# A nanobody against a Curtobacterium PPM-type phosphatase domain

The target is a PPM-type phosphatase domain-containing protein from Curtobacterium, possibly just one domain of it: MGLLQDLYDDEDAGLDQTARLRSVQAAFRPVPVDTTGWTSASASRAAAGVSGDLAEIVVAPDGRSATLTLGDVMGKGTPAGLLAANLLGALDALARENPAVAVEGAENAVRARFERASAFATLFHARVRLADGAVEFVDAGHGFAAIGHADGRTERIASVDLPIGLQPRGFARLPRHVDLGPGDVLVCASDGILELPDATFDTLTDLAARLVAVPTLTDGLAAFMASAPERVDDDLTLVALRREHGTAGRTTPDGPEGSTRR

The starting nanobody, numbered sequentially along its chain, is: QVQLVESGGGSVQAGGSLRLSCAASGSISNFEFTGWYRQAPGKQRELVAAISRQGNTFYADFVKGRFTISRDNAKNTVYLQMNSLKPEDTAVYYCKAISRVSPGSSEIPDYWGQGTQVTVSS

Every structure here, and every gain, loss or tie, is estimated by computation rather than measured.

## The CDR1 and CDR2 face

The first candidate, F33Y/A50I/Q54N/S105E, comes out behind the starting design, our initial template, in the prediction. In the template, the binder's Phe33 (CDR1) lies against the target's Phe120, Leu162, Pro163 and Leu166. In CDR2, Ala50 grazes target Leu162 and Gln54 rests on target Phe144, while Ser105 in CDR3 has no lasting partner. The candidate cannot be placed reliably on the target, so its new contacts are unknown and no single change can be blamed.

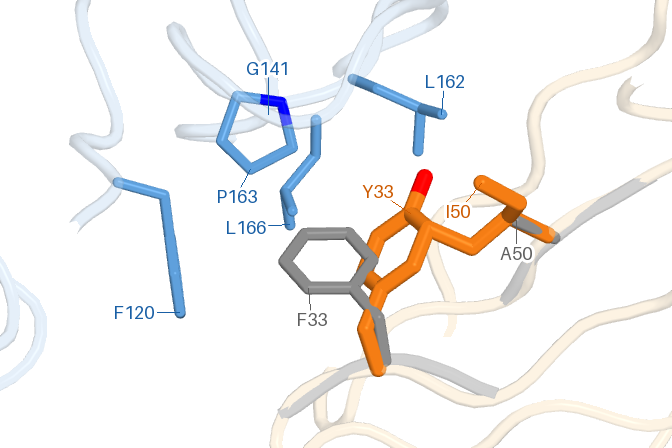
F33Y and A50I overlaid on the template's pose near target Phe120, Leu162, Pro163 and Leu166, with old side chains gray, new ones orange and target residues blue. Each close-up shows one of several predicted models, with close polar atoms joined by dashes; a bond that most other predictions lack is treated as absent in the text.

Q54V on its own is predicted to impair binding. The binder's Gln54 reaches the ring of target Phe144, but with valine the binding mode becomes uncertain. Valine is more hydrophobic, yet it is also shorter and branches close to the backbone, so it may lack the necessary reach.

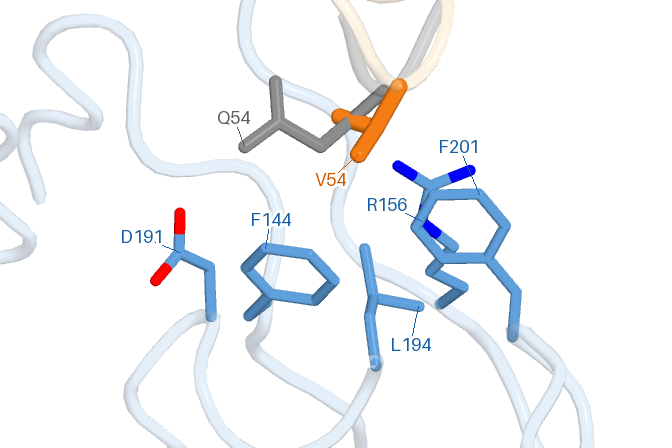
Q54V overlaid on the template's pose, with target Phe144, Arg156, Leu194 and Phe201.

With R53W, the modelled interface deteriorates. Arg53 in CDR2 only brushes the target's Asp191, Leu194 and Glu195, and no dependable arrangement emerges for tryptophan. Even a loosely placed positive charge may be useful beside acidic residues, and a bulky neutral ring gives that up.

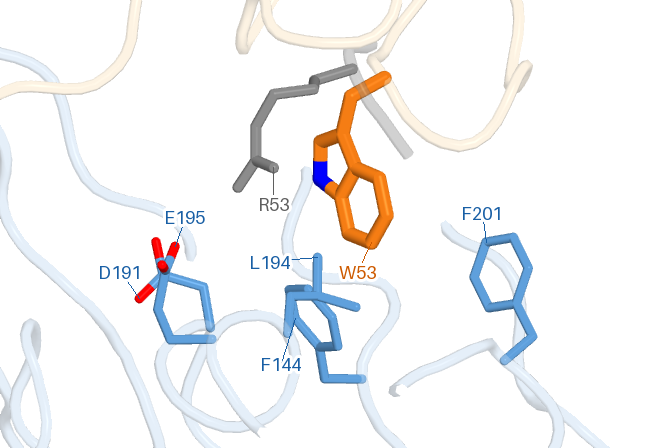
R53W beside target Asp191, Leu194 and Glu195.

F33P is disfavored by the calculation. The binder's Phe33 covers the hydrophobic patch of target Phe120, Leu162, Pro163 and Leu166, whereas the proline candidate finds no convincing fit. Proline removes the aromatic surface and restricts the backbone of CDR1, and either effect could be responsible.

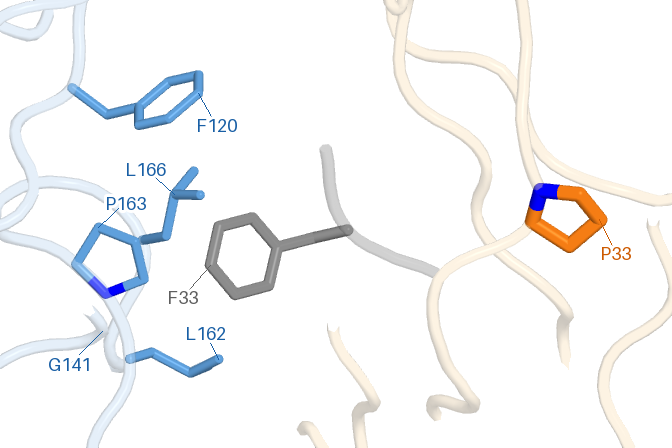
F33P overlaid on the template's pose, with target Phe120, Leu162, Pro163 and Leu166.

T57D also comes out behind in the prediction. Thr57 in CDR2 makes only glancing contact with target Ser159 and Val160, and with aspartate the complex is poorly defined. Such light contacts do not explain the loss.

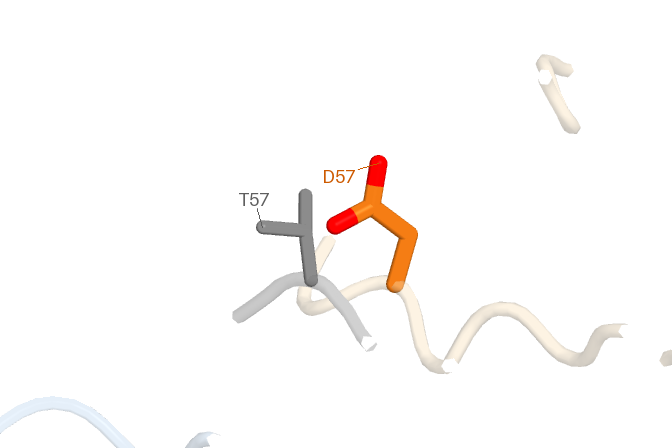
T57D, with no target residue near enough to be drawn.

Next door, N56E is predicted to weaken binding. The binder's Asn56 hydrogen-bonds to target Arg156 and sits against target Ser159. An acid facing an arginine looks attractive on paper, but this candidate has no trustworthy placement. Glutamate is one carbon longer than asparagine and may fit the space poorly.

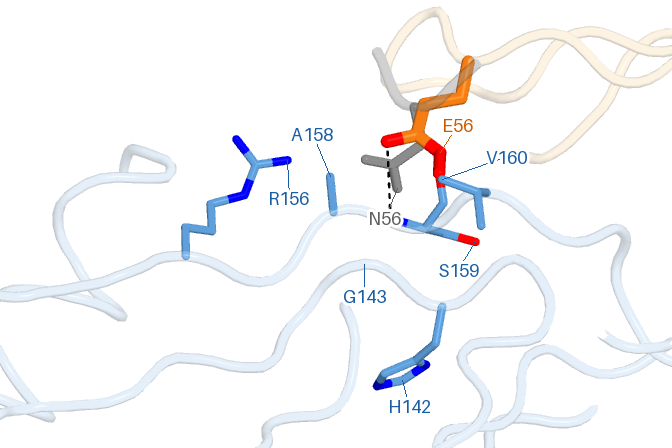
N56E near target Arg156, Ala158 and Ser159.

The calculation disfavors R53Y. The light contacts of the binder's Arg53 with target Asp191, Leu194 and Glu195 again give way to an unresolved complex. Tyrosine can hydrogen-bond through its hydroxyl but, like tryptophan, carries no charge. Together the two results suggest that this acidic stretch of helix suits a cation better than an aromatic ring.

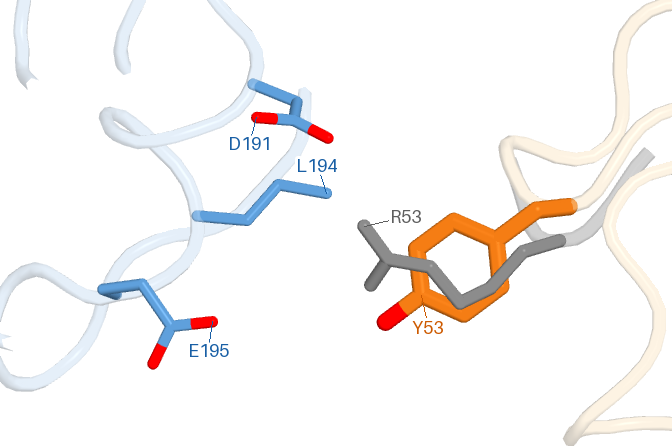
R53Y beside target Asp191, Leu194 and Glu195.

N56L makes the modelled interface deteriorate. Leucine is roughly the shape of the binder's Asn56 but cannot reproduce its hydrogen bond to target Arg156, which points to a need for polarity here. That remains an inference, because the leucine's own position is uncertain. After all these candidates, the starting design is still the template.

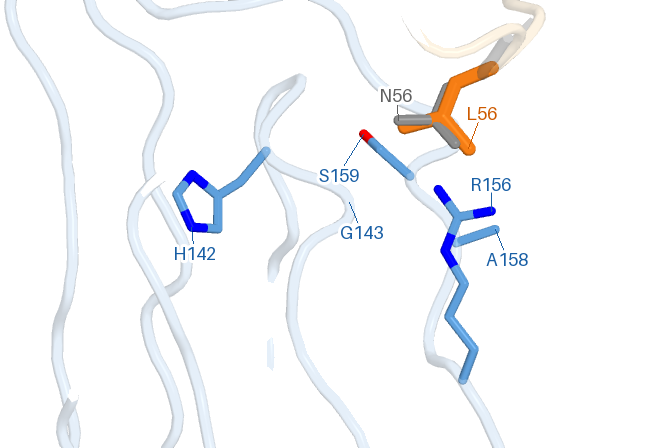
N56L overlaid on the template's pose, with target Gly143, Arg156, Ala158 and Ser159.

## CDR3 and the target's aspartates

P109V, in CDR3, is predicted to improve binding greatly and becomes the template. The binder's Pro109 has no consistent contact, and Val109 merely skims target Lys76, so the informative differences lie elsewhere. Binder Arg100, already paired with target Asp191 and Asp234, adds a salt bridge to Asp72 and leans on Met74. Binder Arg53 gains a salt bridge to target Glu195. In exchange, binder Phe33 leaves target Leu162, and framework Ala60 leaves target Phe171. Removing proline's backbone constraint plausibly lets the loop, and the nanobody with it, settle differently.

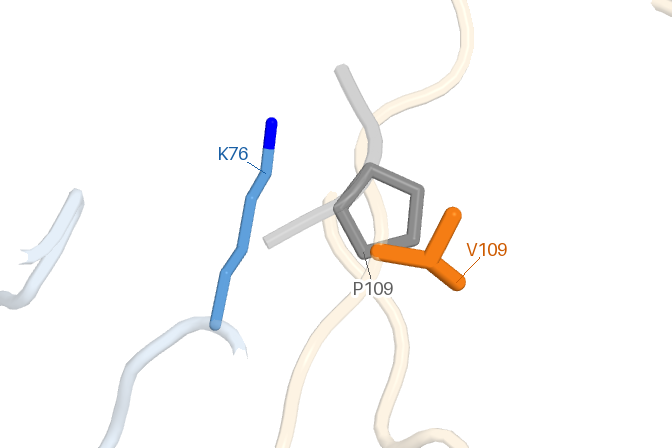
P109V next to target Lys76.

Made on this new template, R100V comes out behind in the prediction. The binder's Arg100 bridges to target Asp72, Asp191 and Asp234 and lies along Met74, while valine retains only a faint touch on Met74. A cluster of carboxylates suits a long, positively charged side chain, and losing that match is the likely cost.

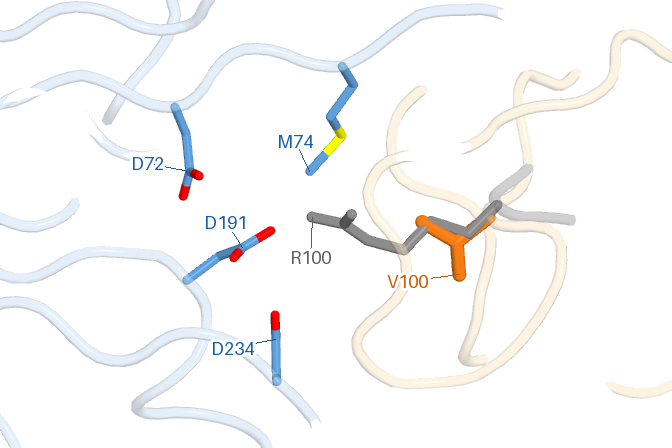
R100V with target Asp72, Met74, Asp191 and Asp234.

With T57S/I98V/G104Y/S106V, the modelled interface deteriorates sharply. In the template's CDR3, Ile98 presses against target Phe120 and Leu166, Gly104 passes close to target Asp233 and Asp234, and Ser106 makes a main-chain hydrogen bond with target Gly75. Binder Thr57 just brushes target Ser159. The candidate has no reliable docking geometry. Shortening residue 98 could loosen the packing, and replacing a flexible glycine with tyrosine could distort the loop, but these effects cannot be separated.

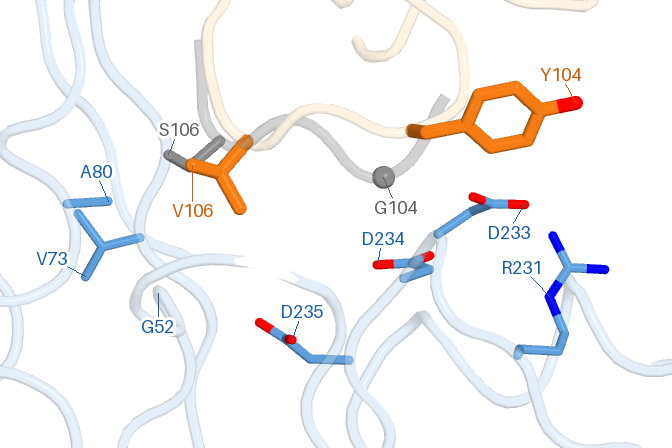
S106V and G104Y near target Val73, Ala80, Asp233 and Asp234.

N56H/I98R/R100A/V109L is strongly disfavored by the calculation, and its placement is likewise unresolved. The binder loses the Arg100 side chain that serves the target's aspartates, and a charge replaces Ile98 beside hydrophobic target Phe120 and Leu166. Binder Asn56 and Val109 have only light contacts to lose, around target Arg156 and Lys76 respectively. R100V suggests that removing the arginine contributes, though it need not account for the whole drop.

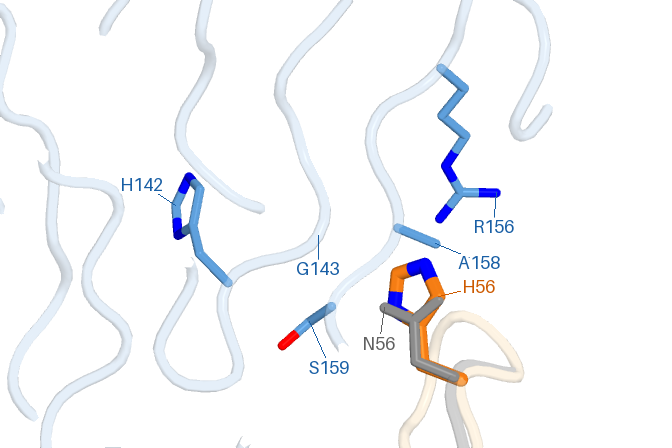
N56H overlaid on the template's pose, with target His142, Gly143, Arg156, Ala158 and Ser159.

## Around target Arg156 and Lys76

N56D comes out far ahead in the prediction and is carried forward as the template. Since P109V, the binder's Asn56 has only hovered near target His142, Gly143, Arg156, Ala158 and Ser159. Asp56 forms a salt bridge with Arg156, nestles against Ala158 and Ser159, and hydrogen-bonds to the Ser159 backbone. Binder Phe58 also gains contact with target Ser159 and Val160.

Aspartate keeps asparagine's size while adding a negative charge. The earlier result with glutamate suggests that length matters as well as charge, although that change was made on a different template.

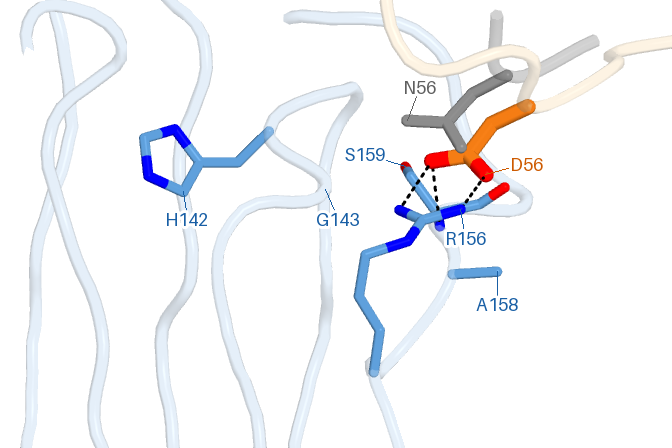
N56D with target Gly143, Arg156, Ala158 and Ser159.

D110E leaves predicted binding essentially unchanged, and the template keeps its aspartate. Asp110 in CDR3 forms a salt bridge with target Lys76, and Glu110 preserves it while adding some side-chain packing. The flexible lysine can presumably accommodate either length of acid.

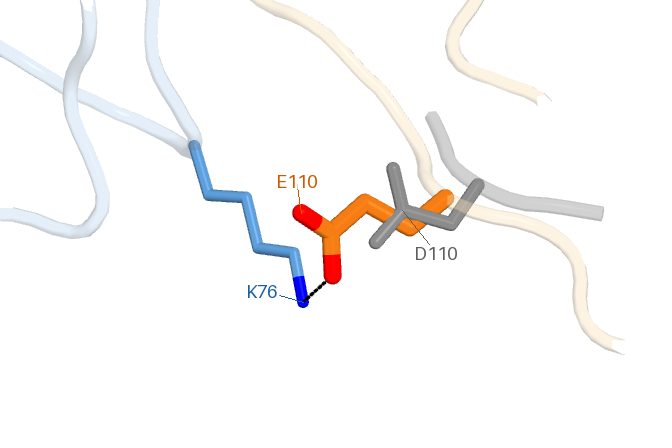
D110E next to target Lys76.

The combination E32L/Q54M/S102Y/D110E is favored by the calculation and becomes the template. The binder's Glu32 (CDR1) rests on target Met74 but sits near the like charge of Asp191. Leu32 removes that repulsion and makes only slight contact with target Met74, Phe120 and Asp191. Binder Gln54 touches target Phe144 and Phe201 and hydrogen-bonds to the His142 backbone. Met54 gives up that bond but extends the packing to target Arg156 and Leu194, offering a hydrophobic side chain with the reach that valine lacks.

In CDR3, neither Ser102 nor Tyr102 holds a stable contact, and Glu110 no longer engages target Lys76. The changes at 32 and 54 offer the most plausible explanation, but neither is tested alone, so the gain belongs to the set.

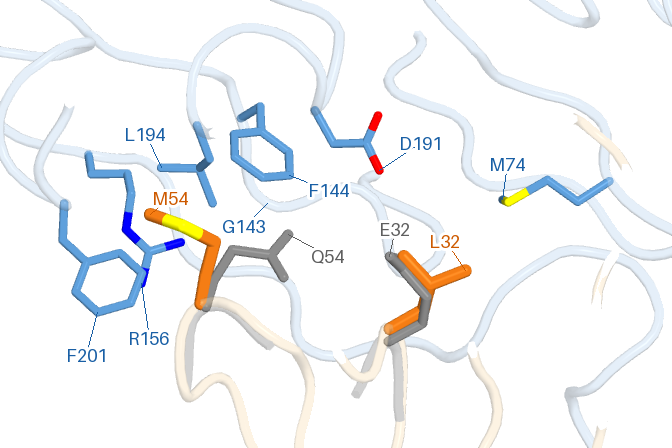
Q54M and E32L with target Met74, Phe144, Arg156, Asp191, Leu194 and Phe201.

D56I is predicted to impair binding severely. The binder's Ile56 still touches target Ser159, but the salt bridge to Arg156, the backbone hydrogen bond and the packing against Ala158 all disappear. The neighbors suffer too: binder Arg53 loses target Leu194, Met54 loses Arg156, and Phe58 loses Ser159. New contacts from binder Phe33 to target Leu166 and from Phe58 to Phe171 do not compensate. Asp56 thus appears to steady much of CDR2.

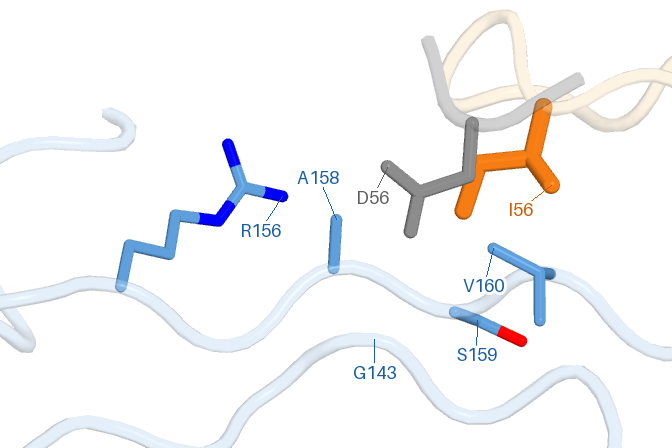
D56I with target Arg156, Ala158, Ser159 and Val160.

With D56F the modelled interface also deteriorates, though less steeply. The binder's Phe56 lies against target Gly143, Ala158 and Ser159, but it cannot replace aspartate's salt bridge or hydrogen bond, and binder Phe58 loses target Ser159 and Val160. The ring's broader packing may explain why it costs less than isoleucine. Asp56 stays in the template.

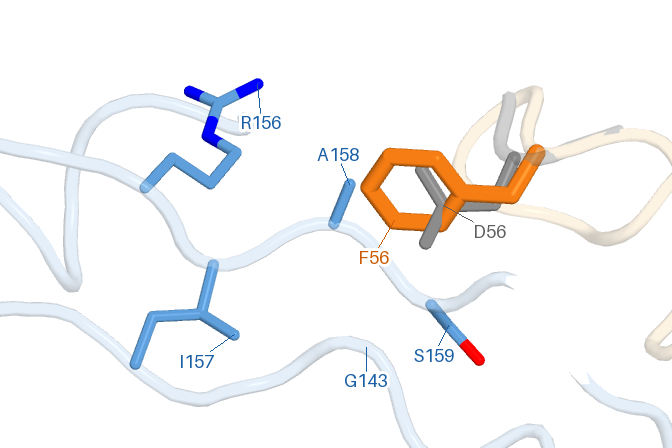
D56F with target Gly143, Arg156, Ala158 and Ser159.

## The whole interface

The best design overall carries E32L/Q54M/N56D/S102Y/P109V/D110E. It comes out far ahead of the starting nanobody in the prediction, and its interface is modelled with confidence.

Its sequence is: QVQLVESGGGSVQAGGSLRLSCAASGSISNFLFTGWYRQAPGKQRELVAAISRMGDTFYADFVKGRFTISRDNAKNTVYLQMNSLKPEDTAVYYCKAISRVYPGSSEIVEYWGQGTQVTVSS

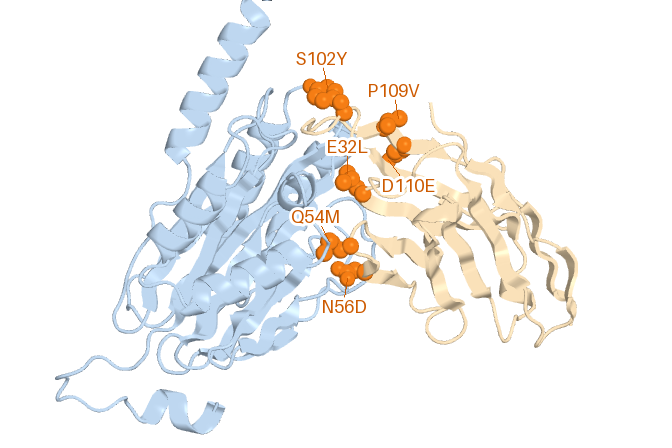
The final complex, with the target pale blue, the binder pale orange and the side chains that differ from the start shown as orange spheres.

The predictions favor a binder that meets this target's charges with side chains of suitable length. Binder position 100 calls for arginine, facing target Asp72, Asp191 and Asp234, and position 53 for arginine beside target Glu195. Position 56 does best with the short acid aspartate, which engages both target Arg156 and the Ser159 backbone.

Hydrophobic side chains surround these pairs. In the final model, binder Met54 reaches target Phe144, Leu194 and Phe201, while Phe33 now lies against target Thr122, Gly141 and Pro163. Binder Phe58 follows the target loop from Ser159 to Leu162, and Ile98 covers target Phe120 and Leu166. Framework Leu47 and Ala60 meet target Pro168 and Phe171.

The calculation also prefers valine to proline at binder position 109, probably for the shape it allows CDR3. In that loop, Ser106 and Ile108 make main-chain hydrogen bonds with target Gly75, Glu107 bonds to the Gly77 backbone, and Ile108 rests on target Met74 and Phe120.

The predictions argue against aromatic rings at binder position 53, proline at 33, valine at 54 or 100, aspartate at 57, and hydrophobic residues or the longer glutamate at 56. More tentatively, they favor keeping an acid out of position 32, where it would sit close to the target's Asp191.